Side-chain choices in a minibinder for a bacterial DNA methyltransferase

An isoleucine, flanked along its helix by a glutamate, an arginine and a serine, marked the binding site on a bacterial site-specific DNA-methyltransferase (adenine-specific). A helical minibinder of 66 residues was modelled against this surface. All structures and binding outcomes described here were predicted by computation, and none was measured in an assay.

Target sequence: MATRSTKINQKADLIWAIADKLTGVYKPHEYGDVILPLTVIRRFDCILCDTKDAVLKKYDEVKNLLMKDVLLRKTSKFYFYNTSKYTFERLMDDPDHIEYNFRDYLNGFSENVQNILEKFKFDGHITTMANKGIFYIVLKEYTTDRGNLHPDEISNLEMGYIFEKIIRRFSESHNEDAGQQSGD

Starting binder sequence: MAGLEAFWQRLFGLIEDHPDAPEARRRFEAVKRSRGGEQRRRLRAAFRLVGQLFWESILEMEFSNV

The two are predicted to dock like this:
Amino acid sequence: MATRSTKINQKADLIWAIADKLTGVYKPHEYGDVILPLTVIRRFDCILCDTKDAVLKKYDEVKNLLMKDVLLRKTSKFYFYNTSKYTFERLMDDPDHIEYNFRDYLNGFSENVQNILEKFKFDGHITTMANKGIFYIVLKEYTTDRGNLHPDEISNLEMGYIFEKIIRRFSESHNEDAGQQSGD
Amino acid sequence: MAGLEAFWQRLFGLIEDHPDAPEARRRFEAVKRSRGGEQRRRLRAAFRLVGQLFWESILEMEFSNV
Repeated sequence: MATRSTKINQKADLIWAIADKLTGVYKPHEYGDVILPLTVIRRFDCILCDTKDAVLKKYDEVKNLLMKDVLLRKTSKFYFYNTSKYTFERLMDDPDHIEYNFRDYLNGFSENVQNILEKFKFDGHITTMANKGIFYIVLKEYTTDRGNLHPDEISNLEMGYIFEKIIRRFSESHNEDAGQQSGD
Repeated sequence: MAGLEAFWQRLFGLIEDHPDAPEARRRFEAVKRSRGGEQRRRLRAAFRLVGQLFWESILEMEFSNV
């Protein structure tokens, strides 16, 4: 068995832990609508973490400049960045304001990421999870060892397999076809 | 099939601007016109493609040319 397969199966435990928290708030066929965007956001969080403090310092210097976006992307070392003081880890420090703070965090992303996030239609899910008192514990799952999606732990290729497994899992929950689950 | 179509449409919205999005749509429409084992195979292929296109959009965000 390849090491890649083992890593991907271990990340399946993250998916199940999150799904367990969604029980009673969402129907199983809706879990993908929450888990997929959060997993993407967490991957971005992990990618940016090594340059985050440099980006925050640079932002104080350049926030009013026309070339701000270019300079911040150079500082983050990626085509995107986040200027909020929060990360997933820092969000855990203030559970009582998790909804407000997470929205602040999302608003810190560069415009190209915000455009992707808008397509998820995730804002309503933030409201729903916060109102039901589960948002903090859902986010906390991503801060555990199994929620670590840093590129040193999970390659871009492995992230592709993780996303495929999420999508396939929840397409299968809509279709209980025995041929897809039998004996496997 | 109704739940699967709703999930499909949400995923498709994430990649609708991708140049290969029309092929993903065609594959999902072909699922509706099939039954049994062929339908299962087409469903798997359709969701694999949409997942691939979604991932390609994410990968472009992860690469940097500083």

In the starting design, binder F7 and L11 on helix 1 and F47 on helix 3 gathered around that isoleucine, target I167. Further along helix 3, binder F54, W55, I58 and M61 covered a surface that included target V40, F44, F80 and F163. Each variant was made from the parent, meaning the best design so far, and compared with it. Residues below belong to the binder unless identified as the target's.

The variant L14I/F63R was about as likely to bind as the parent, by the model. On helix 1, L14 had rested against target K119 and F120, whereas I14 met target I116 in a shifted pose. Position 63 on helix 3 had little contact in either form. Neither mutation was kept.

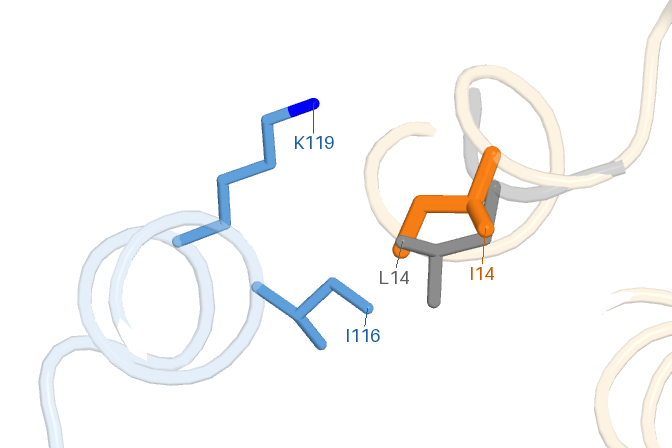
L14I near target I116 and K119, with the old binder laid onto the new pose, the old side chain gray, the new one orange and target residues blue. In every panel, a dashed line is a polar contact in that particular model; the text follows the consensus of the predictions, so the two can differ.

F47S/F63R was expected to help greatly. F47 had lain against target I167 and S171, while the smaller serine fitted beside target E164, I167 and R168. W8 now reached target I167 and hydrogen-bonded to target S171, and R63 only grazed the target. Removing the ring may have made room for W8, although neither mutation was tested alone. This variant became the parent.

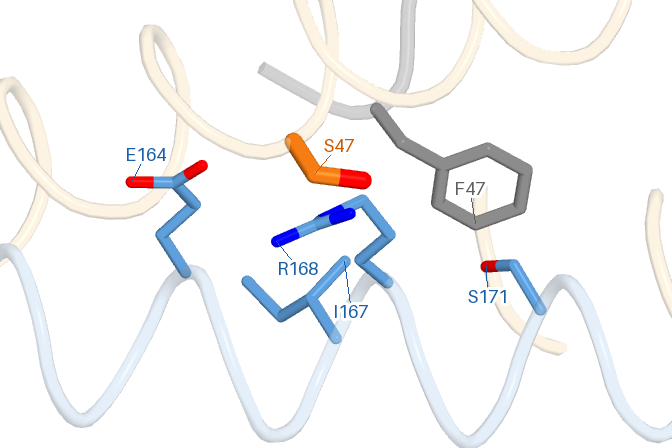
F47S beside target E164, I167, R168 and S171.

With L43Y/R48Q, both on helix 3, the model made binding far less likely. Y43 kept the leucine's contacts with target S171 and E172, but Q48 only brushed target E164, where R48 had formed a salt bridge. The lost charge pair, the added bulk at position 43, or both could have been responsible.

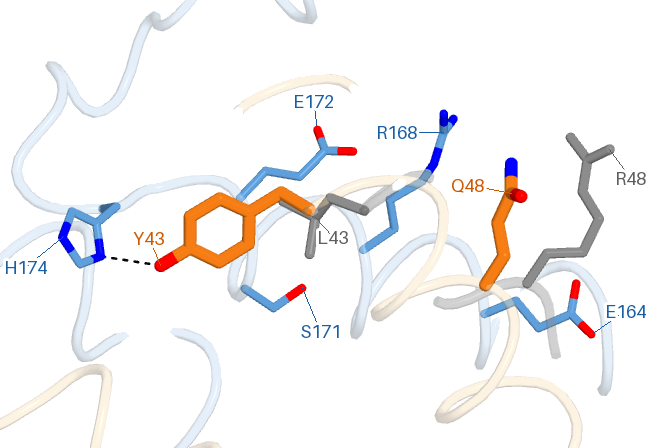
L43Y/R48Q with target E164, R168, S171, E172 and H174.

The pair L14I/Q52R was expected to hurt. Position 14 kept target F120 and exchanged target K119 for I116, while position 52 on helix 3 had no stable partner before or after. Elsewhere, W8 and S47 lost their packing against target I167. The local contacts did not clearly explain the decline.

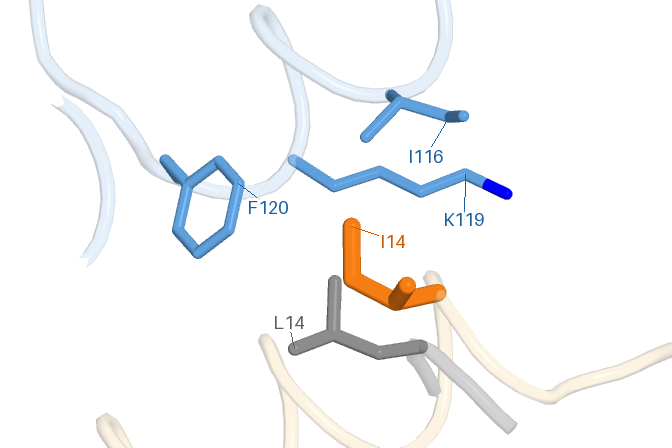
L14I among target I116, K119 and F120.

L14R alone left the binder less likely to bind, by the model. The pose shifted, and the arginine lay against target I116 instead of target K119 and F120. A charged group was probably a poor substitute for leucine on this largely nonpolar patch.

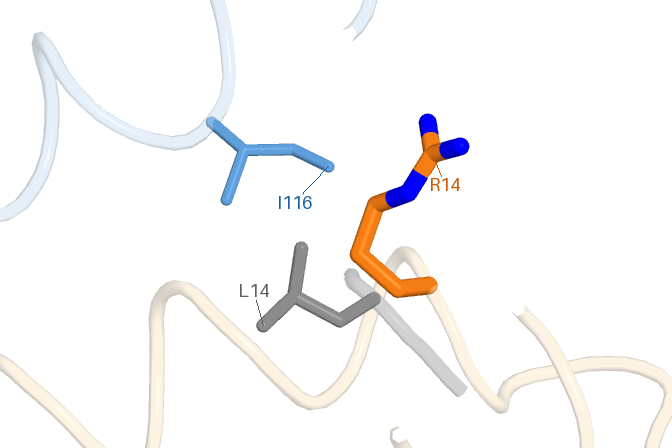
L14R near target I116, with the old binder laid onto the new pose.

L4I/V66I was expected to make little difference. Near the start of helix 1, I4 retained target S171 but lost target H174. At the binder's far end, I66 gave up the valine's contact with target K77. These peripheral contacts appeared to matter little, and the parent stayed.

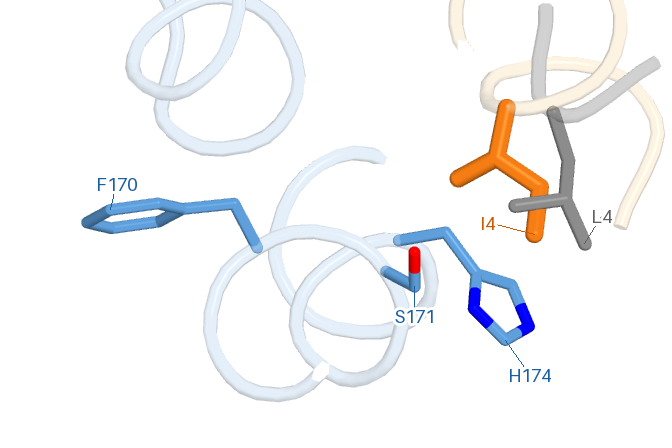
L4I beside target F170, S171 and H174.

The model rated R48H/M61T less likely to bind. H48 replaced the salt bridge to target E164 with a hydrogen bond. M61 had reached target F80, N112, V113 and I116, but the short threonine touched only target I116, and the pose shifted. Both the weaker charge pairing and the smaller nonpolar surface were plausible costs.

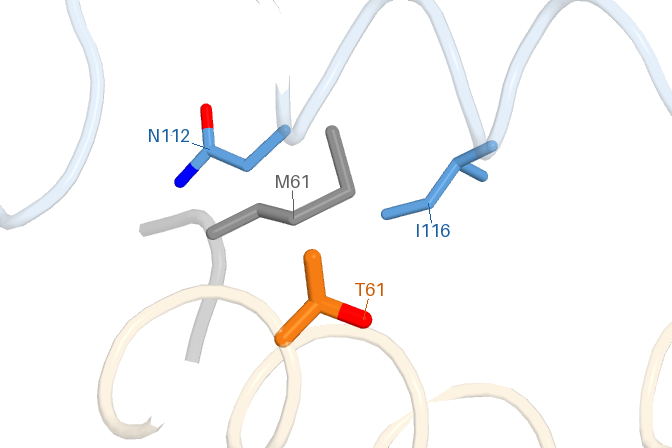
M61T near target N112 and I116, with the old binder laid onto the new pose.

L14M/F54L was expected to hurt binding. M14 stayed on target F120 but lost target K119. F54 had contacted target V40, I116 and F163, whereas L54 contacted target L36 and F163. Leucine may have filled this hydrophobic space less fully than the ring, but its effect could not be separated from that of the methionine.

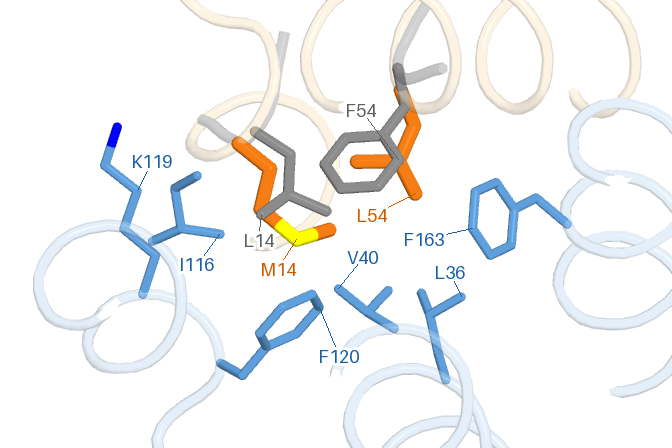
L14M/F54L among target L36, V40, I116, K119, F120 and F163.

By itself, L14I left the predicted likelihood of binding about the same and was not kept. The isoleucine lost target K119 but still covered target F120, so a similar nonpolar side chain seemed sufficient. This suggested that the decline with L14I/Q52R had come from Q52R or from the combination.

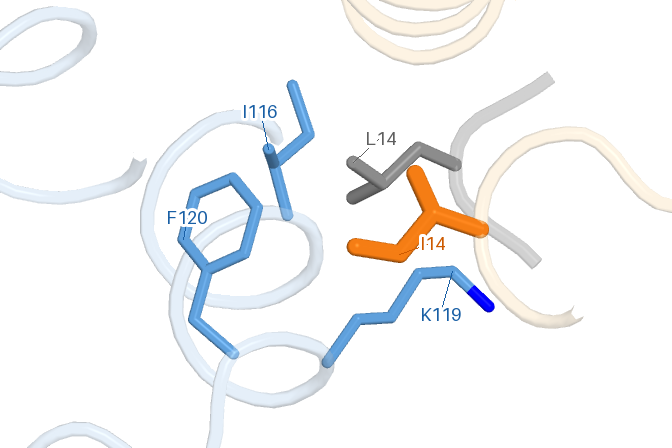
L14I with target I116, K119 and F120.

E23R, on helix 2, made binding less likely in the model. Neither the glutamate nor the arginine had a lasting contact with the target, so direct contacts did not explain the result. Reversing the charge might have affected the binder's own fold.

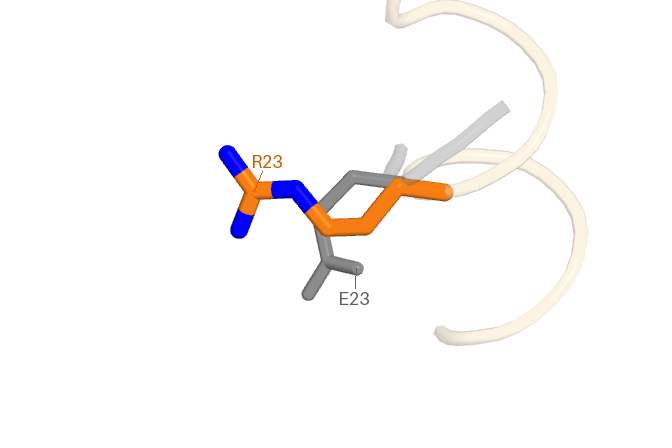
E23R, with no target residue close enough to be drawn.

Together, the mutations W8Y/V66E were expected to hurt. Y8 preserved the hydrogen bond to target S171 but lost the tryptophan's packing against target I167. E66 formed a salt bridge with target K77. One reading was that a charge pair at the chain's end could not repay the loss of the broad indole ring.

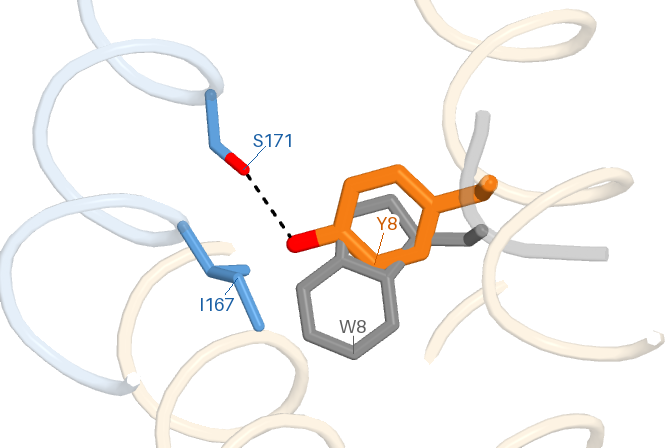
W8Y beside target I167 and S171.

The variant L43N/E62R was far less likely to bind, by the model. N43 traded packing against target S171 and E172 for a hydrogen bond to that serine, and W8 lost its own bond there. On helix 3, E62 had formed a salt bridge with target R43, whereas R62 lay against target F44 and F80. Placing a charge among aromatic rings may have been costly, as may the loss of the leucine.

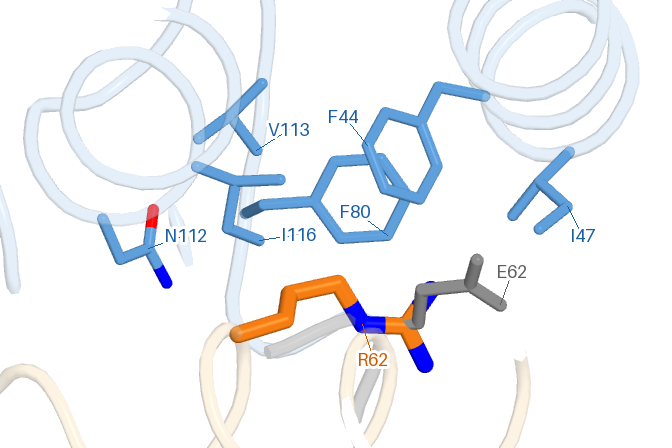
E62R near target F44, I47, F80 and N112, with the old binder laid onto the new pose.

R48M/E62Y lowered the modelled likelihood of binding. M48 still touched target E164 but could not pair with its charge. Y62 gave up the salt bridge to target R43 and spread over target F44, I47, F80 and N156. Every variant that replaced R48 had fared worse, which hinted that its charge mattered, though each also carried a second mutation.

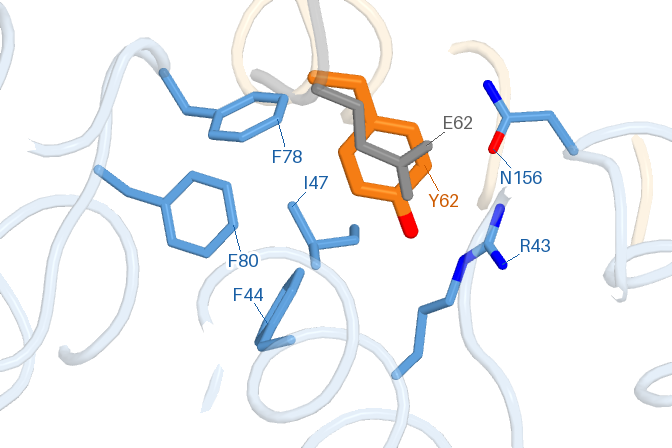
E62Y among target R43, F44, I47, F78, F80 and N156.

R40D was expected neither to help nor to hurt, and the parent was retained. The mutation removed a salt bridge between helix 3 and target D184, leaving the aspartate without a regular partner. Because target D184 ended the modelled chain, it may have been too mobile to provide an anchor.

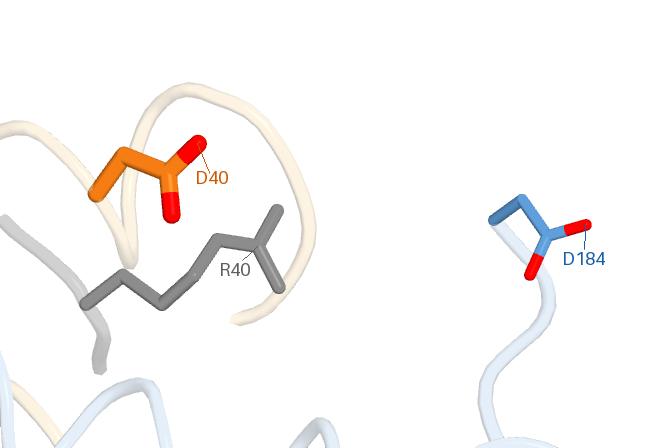
R40D with target D184.

For W8F/L14I, the model found binding less likely. F8 touched target S171 but lacked both the hydrogen bond to it and the contact with target I167. I14 kept the leucine's partners, target K119 and F120. Since L14I alone had been neutral in this parent, the loss of tryptophan was the likelier cause.

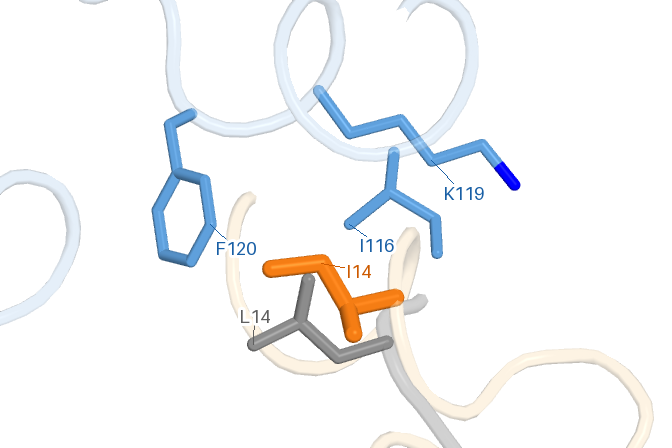
L14I next to target I116, K119 and F120.

L14G was expected to hurt greatly. With no side chain, position 14 lost its hold on target K119 and F120, and the distant salt bridge from E62 to target R43 also disappeared. Glycine probably left a gap at the interface, and its flexibility may have loosened the end of helix 1.

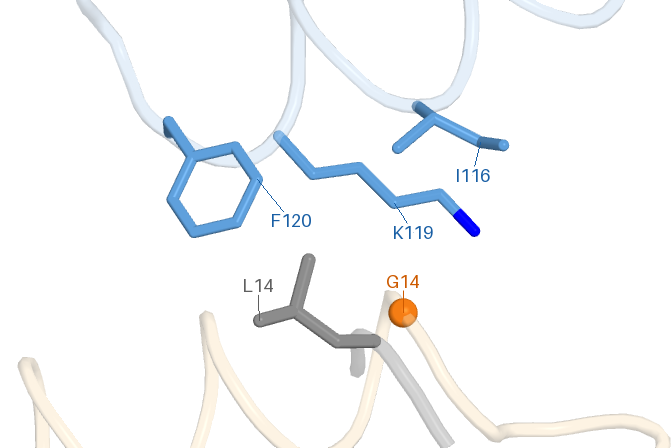
L14G facing target I116, K119 and F120.

The variant I58V/E62L was more likely to bind, by the model. V58 kept the contact with target F44. In a shifted pose, L62 gave up the glutamate's salt bridge to target R43 and settled among target F44, F80, V113 and I116, with a backbone hydrogen bond to target N112. Leucine plausibly suited this hydrophobic cluster better than charged arginine or larger tyrosine, although no variant isolated position 62. Both mutations passed into the new parent.

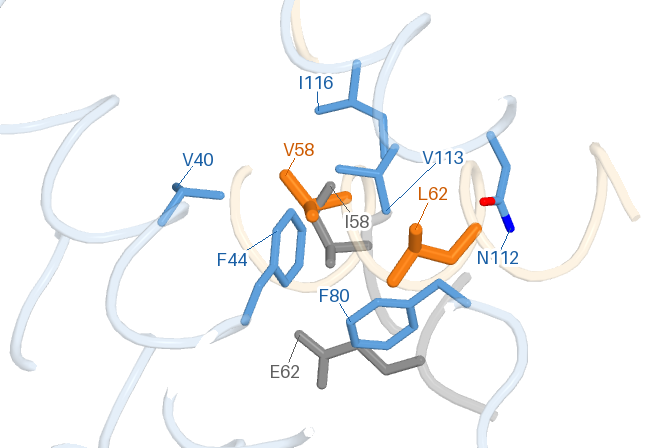
I58V/E62L among target V40, F44, F80, N112, V113 and I116, with the old binder laid onto the new pose.

L14Y was expected to help, and it was carried forward. The tyrosine lost the leucine's contact with target K119 but stayed against target F120, while E16 regained a salt bridge to target K119 and V50 returned to target I167. An aromatic ring may have matched the target's phenylalanine better while leaving the lysine free to pair with E16.

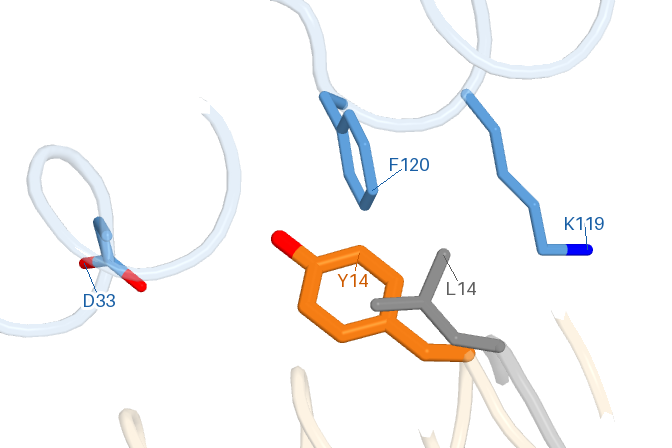
L14Y beside target D33, K119 and F120.

The best design overall therefore carried L14Y/F47S/I58V/E62L/F63R. By the model, it was far more likely to bind than the starting design, and its interface was predicted with confidence.

Final binder sequence: MAGLEAFWQRLFGYIEDHPDAPEARRRFEAVKRSRGGEQRRRLRAASRLVGQLFWESVLEMLRSNV

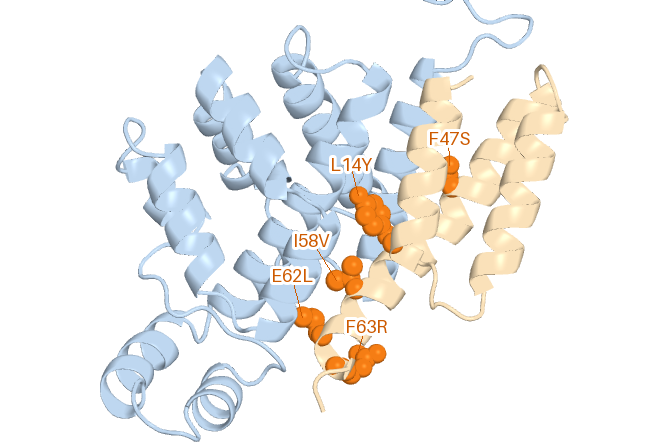
The whole final complex, with the target pale blue, the binder pale orange and the side chains that differ from the start as orange spheres.

Around target I167 and S171, the predictions favored a tryptophan at binder position 8, able both to pack and to donate a hydrogen bond, together with a small residue at position 47. Beside target F120, they favored a substantial, mostly nonpolar side chain at position 14, where tyrosine did best and leucine and isoleucine were comparable. Along helix 3, where the evidence came from paired mutations, they favored leucine at 43, arginine at 48 opposite target E164, phenylalanine at 54, methionine at 61, and valine at 58 with leucine at 62 on the patch around target F44 and F80. F7 and W55 also made broad contacts but were never varied.

The predictions argued against glycine or arginine at position 14 and against arginine at 23. Less directly, they disfavored smaller rings at 8, a bulky ring at 47, and arginine at 52 or 62. Salt bridges had to be judged by location, since the one to target E164 appeared worth keeping, whereas those to target R43 and D184 could be given up without a predicted loss of binding.